Computational notebook: a 71-residue minibinder against the protein component of ribonuclease P

The landmark of this site is a phenylalanine, the only aromatic side chain in a patch otherwise made largely of arginine, lysine, alanine and small strand residues. It belongs to the ribonuclease P protein component from Actinomycetota, possibly one domain of it. Ribonuclease P is the enzyme that trims the leader from precursor transfer RNAs.

Target sequence: MLPARHRLRAAKDFTTTTRAGARRSRGCVVVSGYLPAGATGPARVGLAIGKPVGNSVKRHAVSRRIRGVMASLVTDLPDGSLWVVRGLPGAAESATLAEDLRSAVAAVRGAL
Starting binder: QLSPEQEALVASNGDLVELLQEAAKKDGEEKIVPLIDEDGDIYEVTMTISKSDTLATLRAKLEAAVKEEMD

Co-folded model of the target and the binder:
């Protein structure tokens, strides 16, 4: 479970992160990260798991898996940083989803 | 017609006045409207905005787009 303080809350932050942020793909996930100048507070994460992933059952299952991994990573992400994880086709069936997500987050973090 | 989850998403995320302002610039343009729920889940809904839209018709379009995107 991802604590409320670590959740994206504004659609504007989603748009900024995906348009201006660093972006890396691994397998069936795409991670975007952005560190606004002068930003403070905890890192915040949003998930974009839409219809390309599959039906409602698959989308919720993928969201739960991704949220679990991000909860273990988020306290180590830079303060003030904004993060978006997007699921791609195949995410619900991926045996390596968690490893891919950790790798993508590490790669984006290195580019901040 | 909407589930409680869908109703909550609509209630917490729409700026329907801004969508009307976009219609004044271009008629019939398809817009991708990002919405975010309490869990930080992002839903990108697609709706077409026209100069003839009112707040009521825009809300109806948003609700339909949310239903289509979520289930």
């Amino acid at each position: 479970m991802l604590p409320a303080r670590h959740r994206l809350r504004a659609a504007k932050d989603f748009t900024t992160t995906t348009r201006a942020g660093a972006r890396r793909s691994r397998g069936c996930v795409v991670v975007s990260g952005y560190l606004p100048a002068g930003a403070t507070g905890p890192a915040r994460v949003g998930l974009a798991i839409g219809k390309p992933v599959g039906n409602s059952v698959k989308r919720h299952a993928v969201s739960r898996r991704i949220r679990g991994v991000m909860a273990s990573l988020v306290t180590d992400l830079p303060d003030g940083s904004l993060w978006v994880v997007r699921g791609l086709p195949g995410a619900a069936e991926s045996a390596t989803l968690a490893e891919d997500l950790r790798s993508a987050v590490a790669a984006v973090r290195g580019a901040l | 017609q909407l589930s409680p989850e869908q109703e909550a998403l609509v209630a917490s995320n729409g700026d329907l006045v801004e969508l009307l302002q976009e219609a004044a610039k271009k008629d019939g343009e398809e817009k991708i409207v990002p919405l975010i729920d309490e869990d930080g889940d992002i839903y990108e809904v697609t709706m077409t905005i026209s100069k003839s839209d009112t707040l009521a018709t825009l809300r109806a379009k948003l609700e339909a787009a949310v239903k289509e995107e979520m289930d």

That phenylalanine is the target's Phe14, on a helix with Ala11, Lys12 and Thr15. Beside it run a basic loop (Arg7 to Ala10), a strand (Val45 to Ala48), and the scattered charges of Lys51, Arg67 and Arg86. The starting binder met them mostly with two strands. Pro34 and Ile36 on strand 1 covered the helix and loop. On strand 2, Gly40 and Ile42 paired backbone to backbone with the target's Leu47, while Ile42 also buried its side chain against Phe14 and the target strand. Asp39, Asp41 and Glu44 formed salt bridges with Arg7, Arg67 and Arg86, and Glu68 on helix 2 formed one with Lys51.

Nothing here was measured: the structures are models, and every effect on binding reported below rests on a computed interface score.

Round 1. The replacements were serine 12 to arginine, on helix 1, and aspartate 41 to asparagine, on strand 2. Predicted binding was stronger than the start's, and both were carried forward. Ser12 had no steady contact; Arg12 hydrogen-bonded to the backbone of the target's Arg9, probably because its longer polar side chain could reach. Asn41 exchanged a salt bridge with the target's Arg67 for a hydrogen bond. The contacts do not show why that should help, and the pair was not separated.

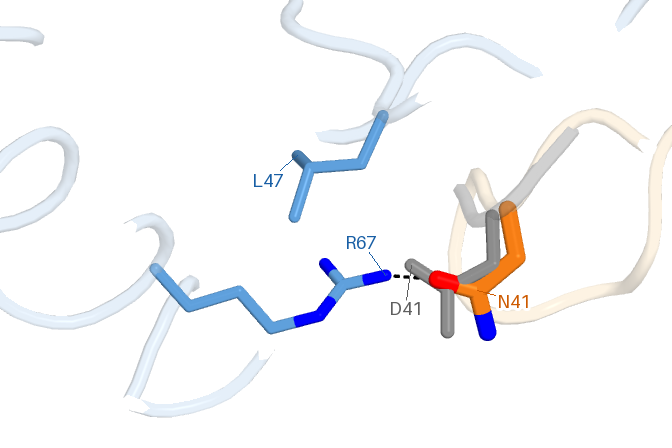
Aspartate 41 to asparagine, near the target's Leu47 and Arg67; the old side chain is gray, the new one orange and the target's residues blue. Only one of the repeated predictions is pictured each time, with dashes for its possible hydrogen bonds; some don't hold up in repeat predictions, and the text doesn't count them.

Round 2. Three replacements came together: arginine 12 to isoleucine, proline 34 to serine, and isoleucine 36 to leucine. Predicted affinity fell a long way below the running best, which stayed unchanged. Arg12 had held the backbone of the target's Arg9, Pro34 had rested on Ala11 and Phe14, and Ile36 had covered Leu8 to Ala11. The model could not place the new complex with confidence, so there are no new contacts to read. Isoleucine cannot make arginine's hydrogen bond and serine is less greasy than proline, but the blame cannot be divided.

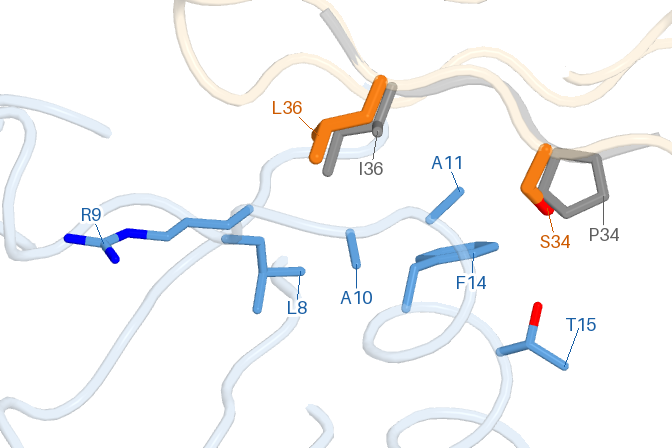
Isoleucine 36 to leucine and proline 34 to serine, near the target's Leu8, Arg9, Ala10, Ala11, Phe14 and Thr15.

Round 3. Glycine 40 to leucine, on strand 2, was paired with methionine 70 to serine, near the end of helix 2. By the score the result was greatly inferior to the running best, and neither was kept. Gly40 had paired through its backbone with the target's Leu47, whereas Met70 had only brushed Arg59. No trustworthy placement emerged. A bulky side chain may not fit where glycine had none, though Met70 changed too.

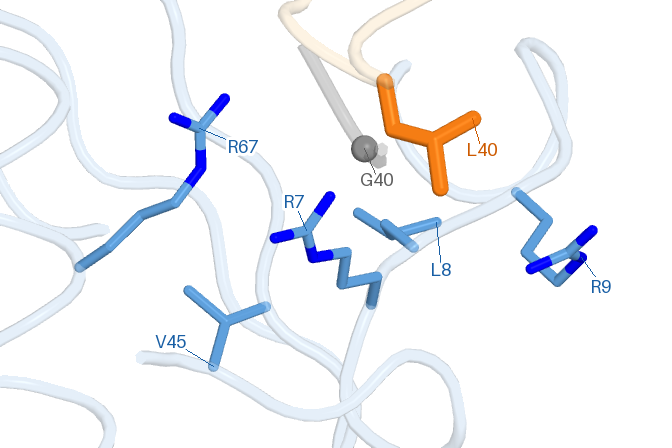
Glycine 40 to leucine, near the target's Arg7, Leu8, Arg9, Val45 and Arg67.

Round 4. Isoleucine 36 to valine, on strand 1, and aspartate 39 to glutamate, in the loop between the strands, were tried together. The score hardly moved, and the running best was retained. Val36 covered the same target residues as Ile36, Leu8 through Ala11, and Glu39 kept the salt bridge with Arg7. Both replacements preserved the chemistry, greasy for greasy and acid for acid, which probably explains the even result.

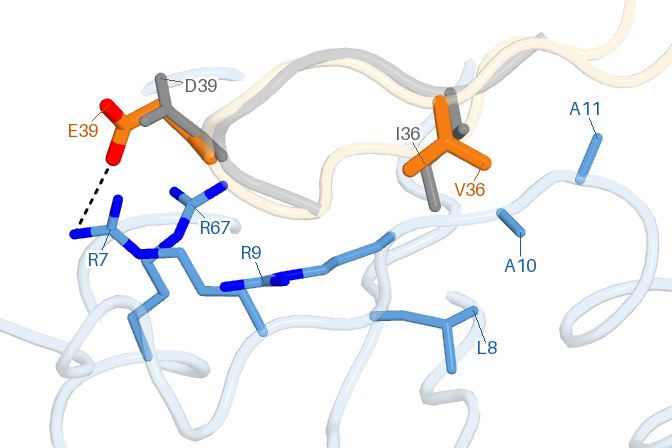
Isoleucine 36 to valine and aspartate 39 to glutamate, near the target's Arg7, Leu8, Arg9, Ala10, Ala11 and Arg67.

Round 5. Asparagine 13 to leucine and leucine 19 to alanine, both on helix 1, joined glutamate 69 to alanine on helix 2. The trio underperformed the running best in silico and was dropped. Asn13 had grazed the target's Ala11 and Leu13 met nothing steadily; residue 19 had no steady contact before or after. Glu69 had lightly touched Gly50, Lys51 and Arg59, and Ala69 kept only the last two. Losing a negative charge beside lysine and arginine may have hurt, but these faint contacts do not settle it.

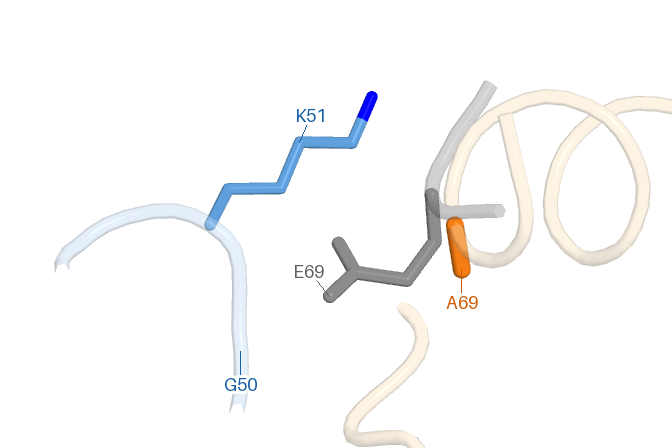
Glutamate 69 to alanine, near the target's Gly50 and Lys51.

Round 6. Here arginine 12 became tyrosine and aspartate 39 became glutamate. Predicted binding was weaker than the running best's, so Arg12 and Asp39 remained. Tyr12 merely skimmed the target's Arg9, without the hydrogen bond Arg12 had made to its backbone. Glu39 no longer held its salt bridge with Arg7, only light contact with Arg7 and Arg67. Since the same glutamate had been neutral in round 4, the loss of arginine at 12 is the likelier cause, though not a proven one.

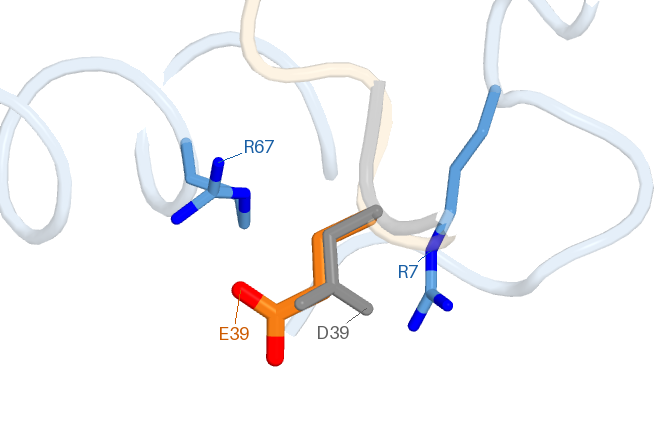
Aspartate 39 to glutamate, near the target's Arg7 and Arg67.

Round 7. Two strand 2 residues changed: isoleucine 42 to tyrosine and glutamate 44 to alanine. The pair scored far below the running best and was rejected. Ile42 had sat against the target's Phe14, Gly46, Leu47 and Ala48; Glu44 had touched Phe14 and paired with Arg86. The modelled complex had no dependable arrangement. Tyrosine is larger and more polar than isoleucine, and alanine cannot answer an arginine's charge, so either change could have contributed.

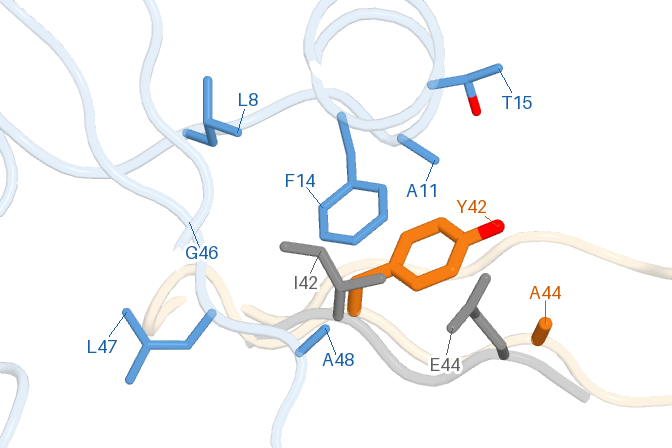
Isoleucine 42 to tyrosine and glutamate 44 to alanine, near the target's Leu8, Ala11, Phe14, Thr15, Gly46, Leu47 and Ala48.

Round 8. The replacements were aspartate 39 to leucine, glutamate 44 to arginine, and aspartate 71 to asparagine at the chain's end. Together they were expected to hurt binding badly, and the running best stood. Asp39 and Glu44 had formed salt bridges with the target's Arg7 and Arg86; Asp71 had lightly touched Lys51 and Arg59. No new contacts could be read with confidence. Removing acids from a basic surface, and setting an arginine opposite Arg86, is a plausible reason.

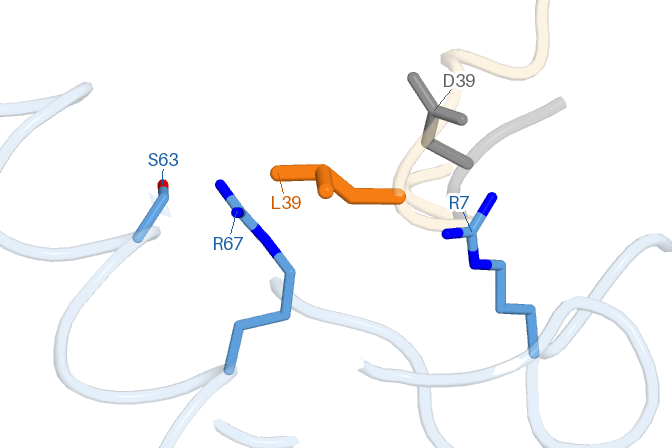
Aspartate 39 to leucine, near the target's Arg7, Ser63 and Arg67.

Round 9. Glutamate 38 to glutamine, asparagine 41 to threonine and glutamate 69 to glutamine were combined. Predicted affinity fell below the running best, and none was adopted. Gln38 still grazed the target's Arg7, Thr41 still hydrogen-bonded to Arg67, and Gln69 stayed near Gly50 and Lys51 but not Arg59. Elsewhere, Arg12 lost its hydrogen bond to the backbone of Arg9 and Ile42 lost contact with Ala48. Giving up two negative charges near basic residues may have cost something, but the combination hides each share.

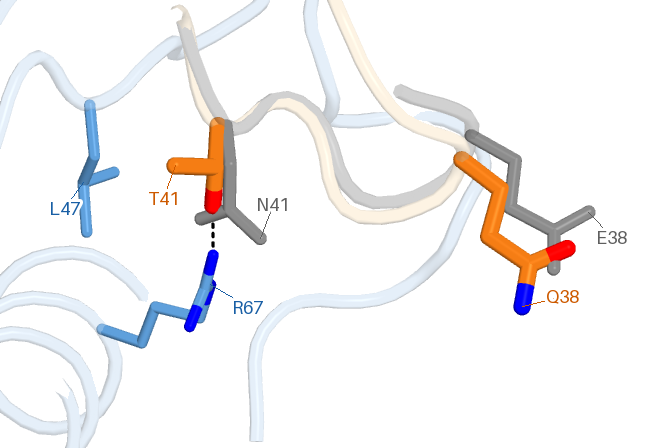
Asparagine 41 to threonine and glutamate 38 to glutamine, near the target's Leu47 and Arg67.

Round 10. Isoleucine 36 to methionine, on strand 1, was tested with glutamate 69 to leucine, on helix 2. This version was inferior by a wide margin, and the running best survived. Ile36 had lain across the target's Leu8 to Ala11, and Glu69 had skirted Gly50, Lys51 and Arg59. The new pose was too uncertain to interpret. Methionine is longer and more flexible than isoleucine, and leucine has no charge to offer Lys51; either may matter.

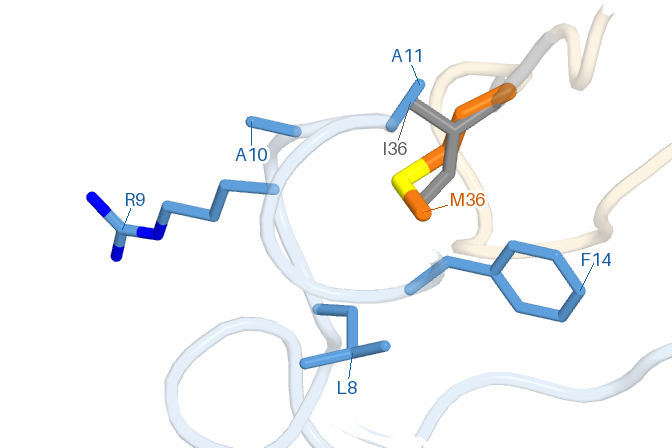
Isoleucine 36 to methionine, near the target's Leu8, Arg9, Ala10, Ala11 and Phe14.

Round 11. Asparagine 41 to isoleucine, on strand 2, accompanied glutamate 68 to aspartate, on helix 2. The design lost ground by the score, so Asn41 and Glu68 stayed. Ile41 rested on the target's Leu47 instead of hydrogen-bonding to Arg67. Asp68 kept the backbone hydrogen bond to Lys51, and Glu38 regained one to Arg7. The likelier culprit is position 41, where a greasy side chain cannot satisfy an arginine.

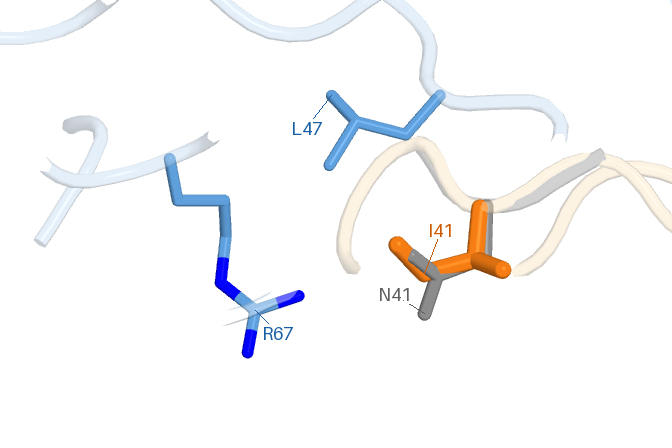
Asparagine 41 to isoleucine, near the target's Leu47 and Arg67.

Round 12. Isoleucine 36 to leucine and asparagine 41 to histidine were made together. In silico, the pair underperformed the running best and went no further. Leu36 covered the same stretch, Leu8 to Ala11. His41 left Arg67 for Ile49 and Ser63, hydrogen-bonding to the backbone of Ile49 and to Ser63. Meanwhile Arg12 lost its hold on the backbone of Arg9, and Ile42 its contact with Ala48. Those losses may outweigh the new bonds, but which replacement caused them is unclear.

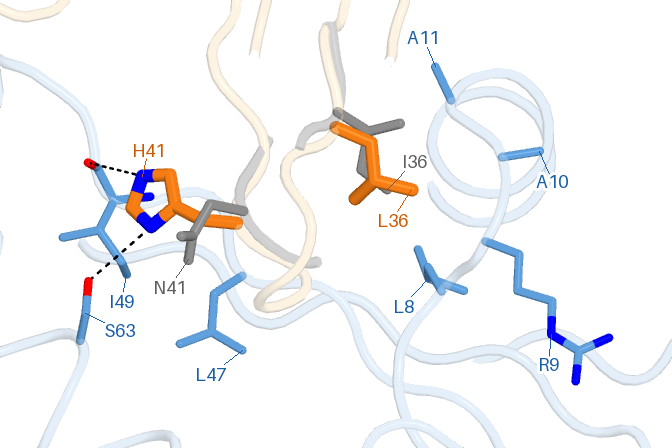
Isoleucine 36 to leucine and asparagine 41 to histidine, near the target's Leu8, Arg9, Ala10, Ala11, Leu47, Ile49 and Ser63.

Round 13. Isoleucine 42 to methionine was joined by glutamate 68 to aspartate. Predicted binding was much weaker than the running best's, and both were discarded. Ile42 had filled the space beside the target's Phe14, Gly46, Leu47 and Ala48, while Glu68 had offered Lys51 a backbone hydrogen bond. The model gave no reliable pose. Aspartate 68 had kept its contact in round 11, where the loss was smaller, so suspicion falls on the longer, more flexible methionine.

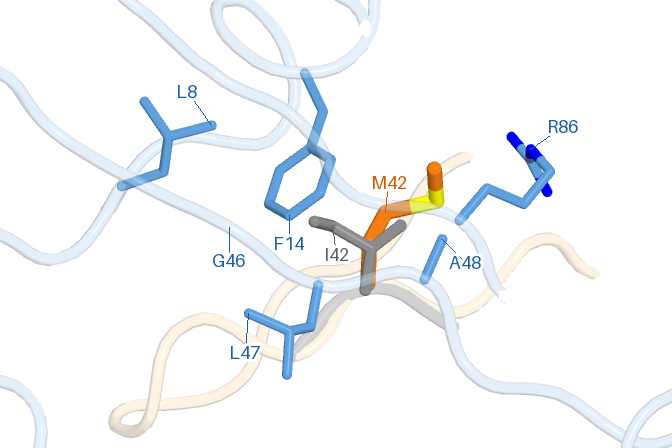
Isoleucine 42 to methionine, near the target's Leu8, Phe14, Gly46, Leu47, Ala48 and Arg86.

Round 14. Leucine 16 to tyrosine and glutamate 22 to lysine, both on helix 1, were introduced together. The design outperformed the running best and replaced it, carrying both forward. Leu16 had no steady contact; Tyr16 lay against the target's Ala11 and Lys12 and hydrogen-bonded to Thr15. A large aromatic ring with a polar hydroxyl suits that mixed surface, a likely reason for the gain. Residue 22 touched nothing steadily in either form, so its share is unknown. Glu44 lost its contact with Phe14.

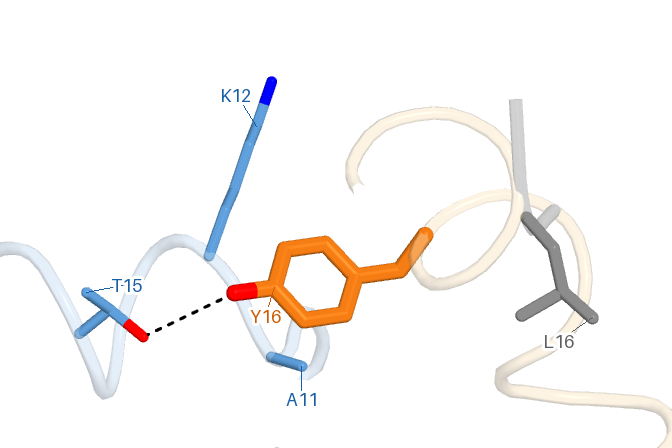
Leucine 16 to tyrosine, with the old binder laid onto the new pose, near the target's Ala11, Lys12 and Thr15.

Round 15. Isoleucine 36 to glutamate and isoleucine 42 to valine altered both strands at once. Predicted affinity dropped steeply against the new running best, which was left alone. Ile36 had covered Leu8 to Ala11, and Ile42 had nestled against Phe14, Gly46, Leu47 and Ala48. No believable placement remained. A charged glutamate is a poor substitute for a greasy contact, and valine is smaller than isoleucine; the first is the more drastic change, but the two were not separated.

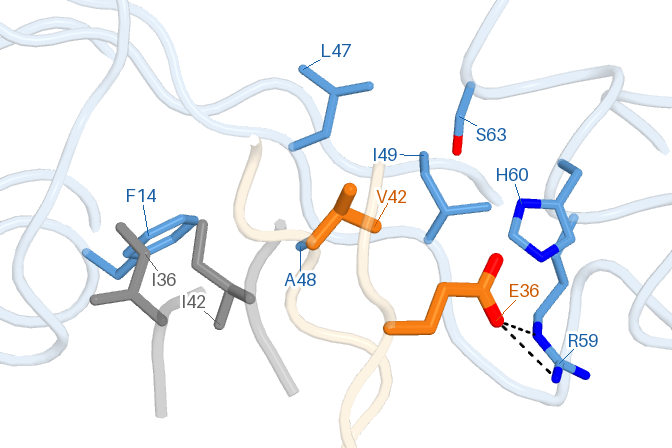
Isoleucine 42 to valine and isoleucine 36 to glutamate, near the target's Phe14, Leu47, Ala48, Ile49, Arg59, His60 and Ser63.

Round 16. Phenylalanine was placed at two positions, replacing arginine 12 on helix 1 and isoleucine 42 on strand 2. The outcome was far inferior by the score, and neither was accepted. Arg12 by now only skimmed the target's Arg9, whereas Ile42 was still set among Phe14, Gly46, Leu47 and Ala48 and paired with Leu47 through its backbone. The computed pose could not be trusted. The wide ring may be too large for the space Ile42 fills, though position 12 changed as well.

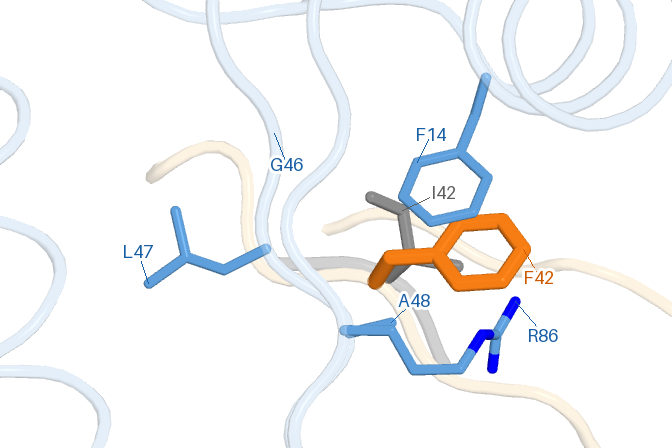
Isoleucine 42 to phenylalanine, near the target's Phe14, Gly46, Leu47, Ala48 and Arg86.

Round 17. Tyrosine 16 to leucine, proline 34 to asparagine and glutamate 44 to aspartate were combined. The trio was expected to hurt binding severely, and the running best held. Tyr16 had met Ala11, Lys12 and Thr15; Pro34 had rested on Phe14; Glu44 had paired with Arg86. No clear arrangement replaced them. Leucine cannot form tyrosine's hydrogen bond, asparagine is a polar partner for Phe14, and aspartate is shorter than glutamate, so several causes are possible.

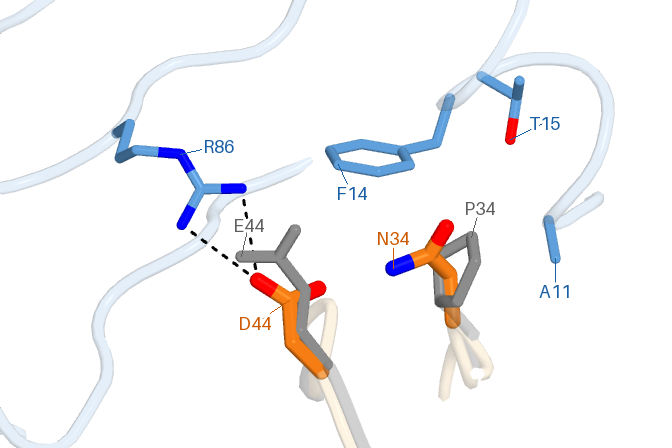
Proline 34 to asparagine and glutamate 44 to aspartate, near the target's Ala11, Phe14, Thr15 and Arg86.

Round 18. Tyrosine 16 to alanine was tried alongside proline 34 to valine. Predicted binding weakened relative to the running best, and both were refused. Ala16 had no steady contact, giving up Ala11, Lys12 and Thr15. Val34 touched Phe14 and also Ala11, while Ile42 gained Val84, Glu44 regained Phe14 and Ile36 lost Ala11. With position 34 still in contact, the missing tyrosine is the more probable cause.

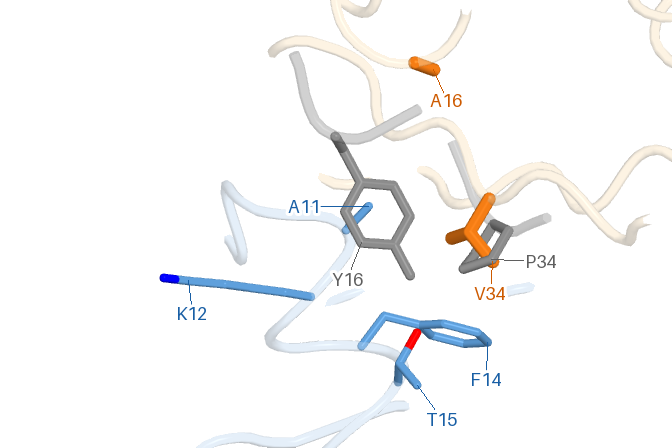
Proline 34 to valine and tyrosine 16 to alanine, near the target's Ala11, Lys12, Phe14 and Thr15.

Round 19. Isoleucine 36 to valine, on strand 1, came with methionine 70 to phenylalanine and aspartate 71 to glutamine at the chain's end. The score rose above the running best, and all were carried forward. Val36 covered Arg9, Ala10 and Ala11 but no longer Leu8. Phe70 had no steady contact, like Met70 before it; Gln71 lightly touched Lys51, and Glu68 lost its backbone hydrogen bond there. These contacts do not explain the gain, and valine 36 had been neutral beside glutamate 39 in round 4.

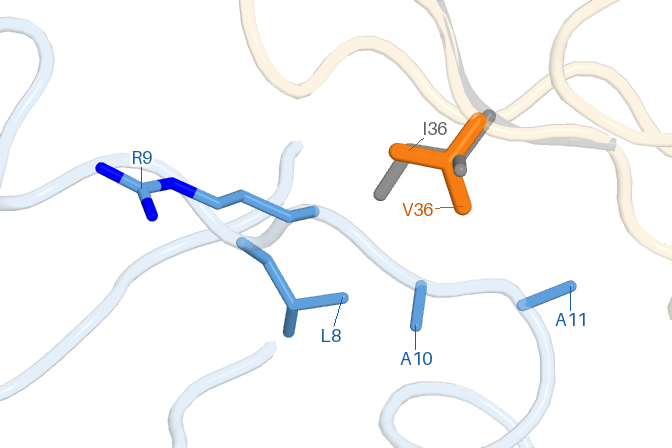
Isoleucine 36 to valine, near the target's Leu8, Arg9, Ala10 and Ala11.

The design from round 19 is the overall best, with a predicted interface score far better than the start's. It carries Arg12, Tyr16, Lys22, Val36, Asn41, Phe70 and Gln71. Its modelled interface is confident, and Glu69 now makes a backbone hydrogen bond to the target's Lys51.

Best design: QLSPEQEALVARNGDYVELLQKAAKKDGEEKIVPLVDEDGNIYEVTMTISKSDTLATLRAKLEAAVKEEFQ

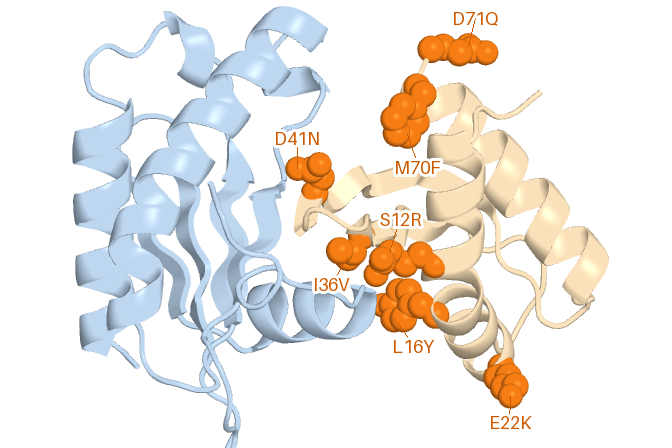
The whole complex, with the target in pale blue, the binder in pale orange and the side chains that differ from the start as orange spheres.

What this target wants from a binder, as far as the predictions favor it, is a greasy centre ringed by polar and acidic side chains. At position 42, isoleucine is favored against Phe14 and the target strand; tyrosine, methionine, valine and phenylalanine all came with large predicted losses, though never alone. Position 36 favors a compact, branched side chain, valine or isoleucine, over the basic loop; leucine, methionine and glutamate appeared only in losing combinations. Proline at 34 is the safest choice beside Phe14, since serine, asparagine and valine all fell in company.

Around that centre, the predictions favor tyrosine at 16, for Ala11, Lys12 and Thr15, and glycine at 40, where the backbone pairs with Leu47. An acid at 39 suits Arg7, with aspartate or glutamate both tolerated, and glutamate at 44 suits Arg86. Asparagine at 41 is favored for Arg67; threonine kept that hydrogen bond yet still lost in a combination, so the bond alone is not the whole story. Arginine at 12 did better than its greasy or aromatic replacements, but its contact had faded by the later rounds, so its role is less certain.

The patterns to avoid are uncharged or basic side chains opposite the target's arginines where an acid now sits, and oversized or charged ones in the greasy centre. The benefits of Lys22, Phe70 and Gln71 remain unproven even within the model, because each arrived with other replacements and made little or no contact.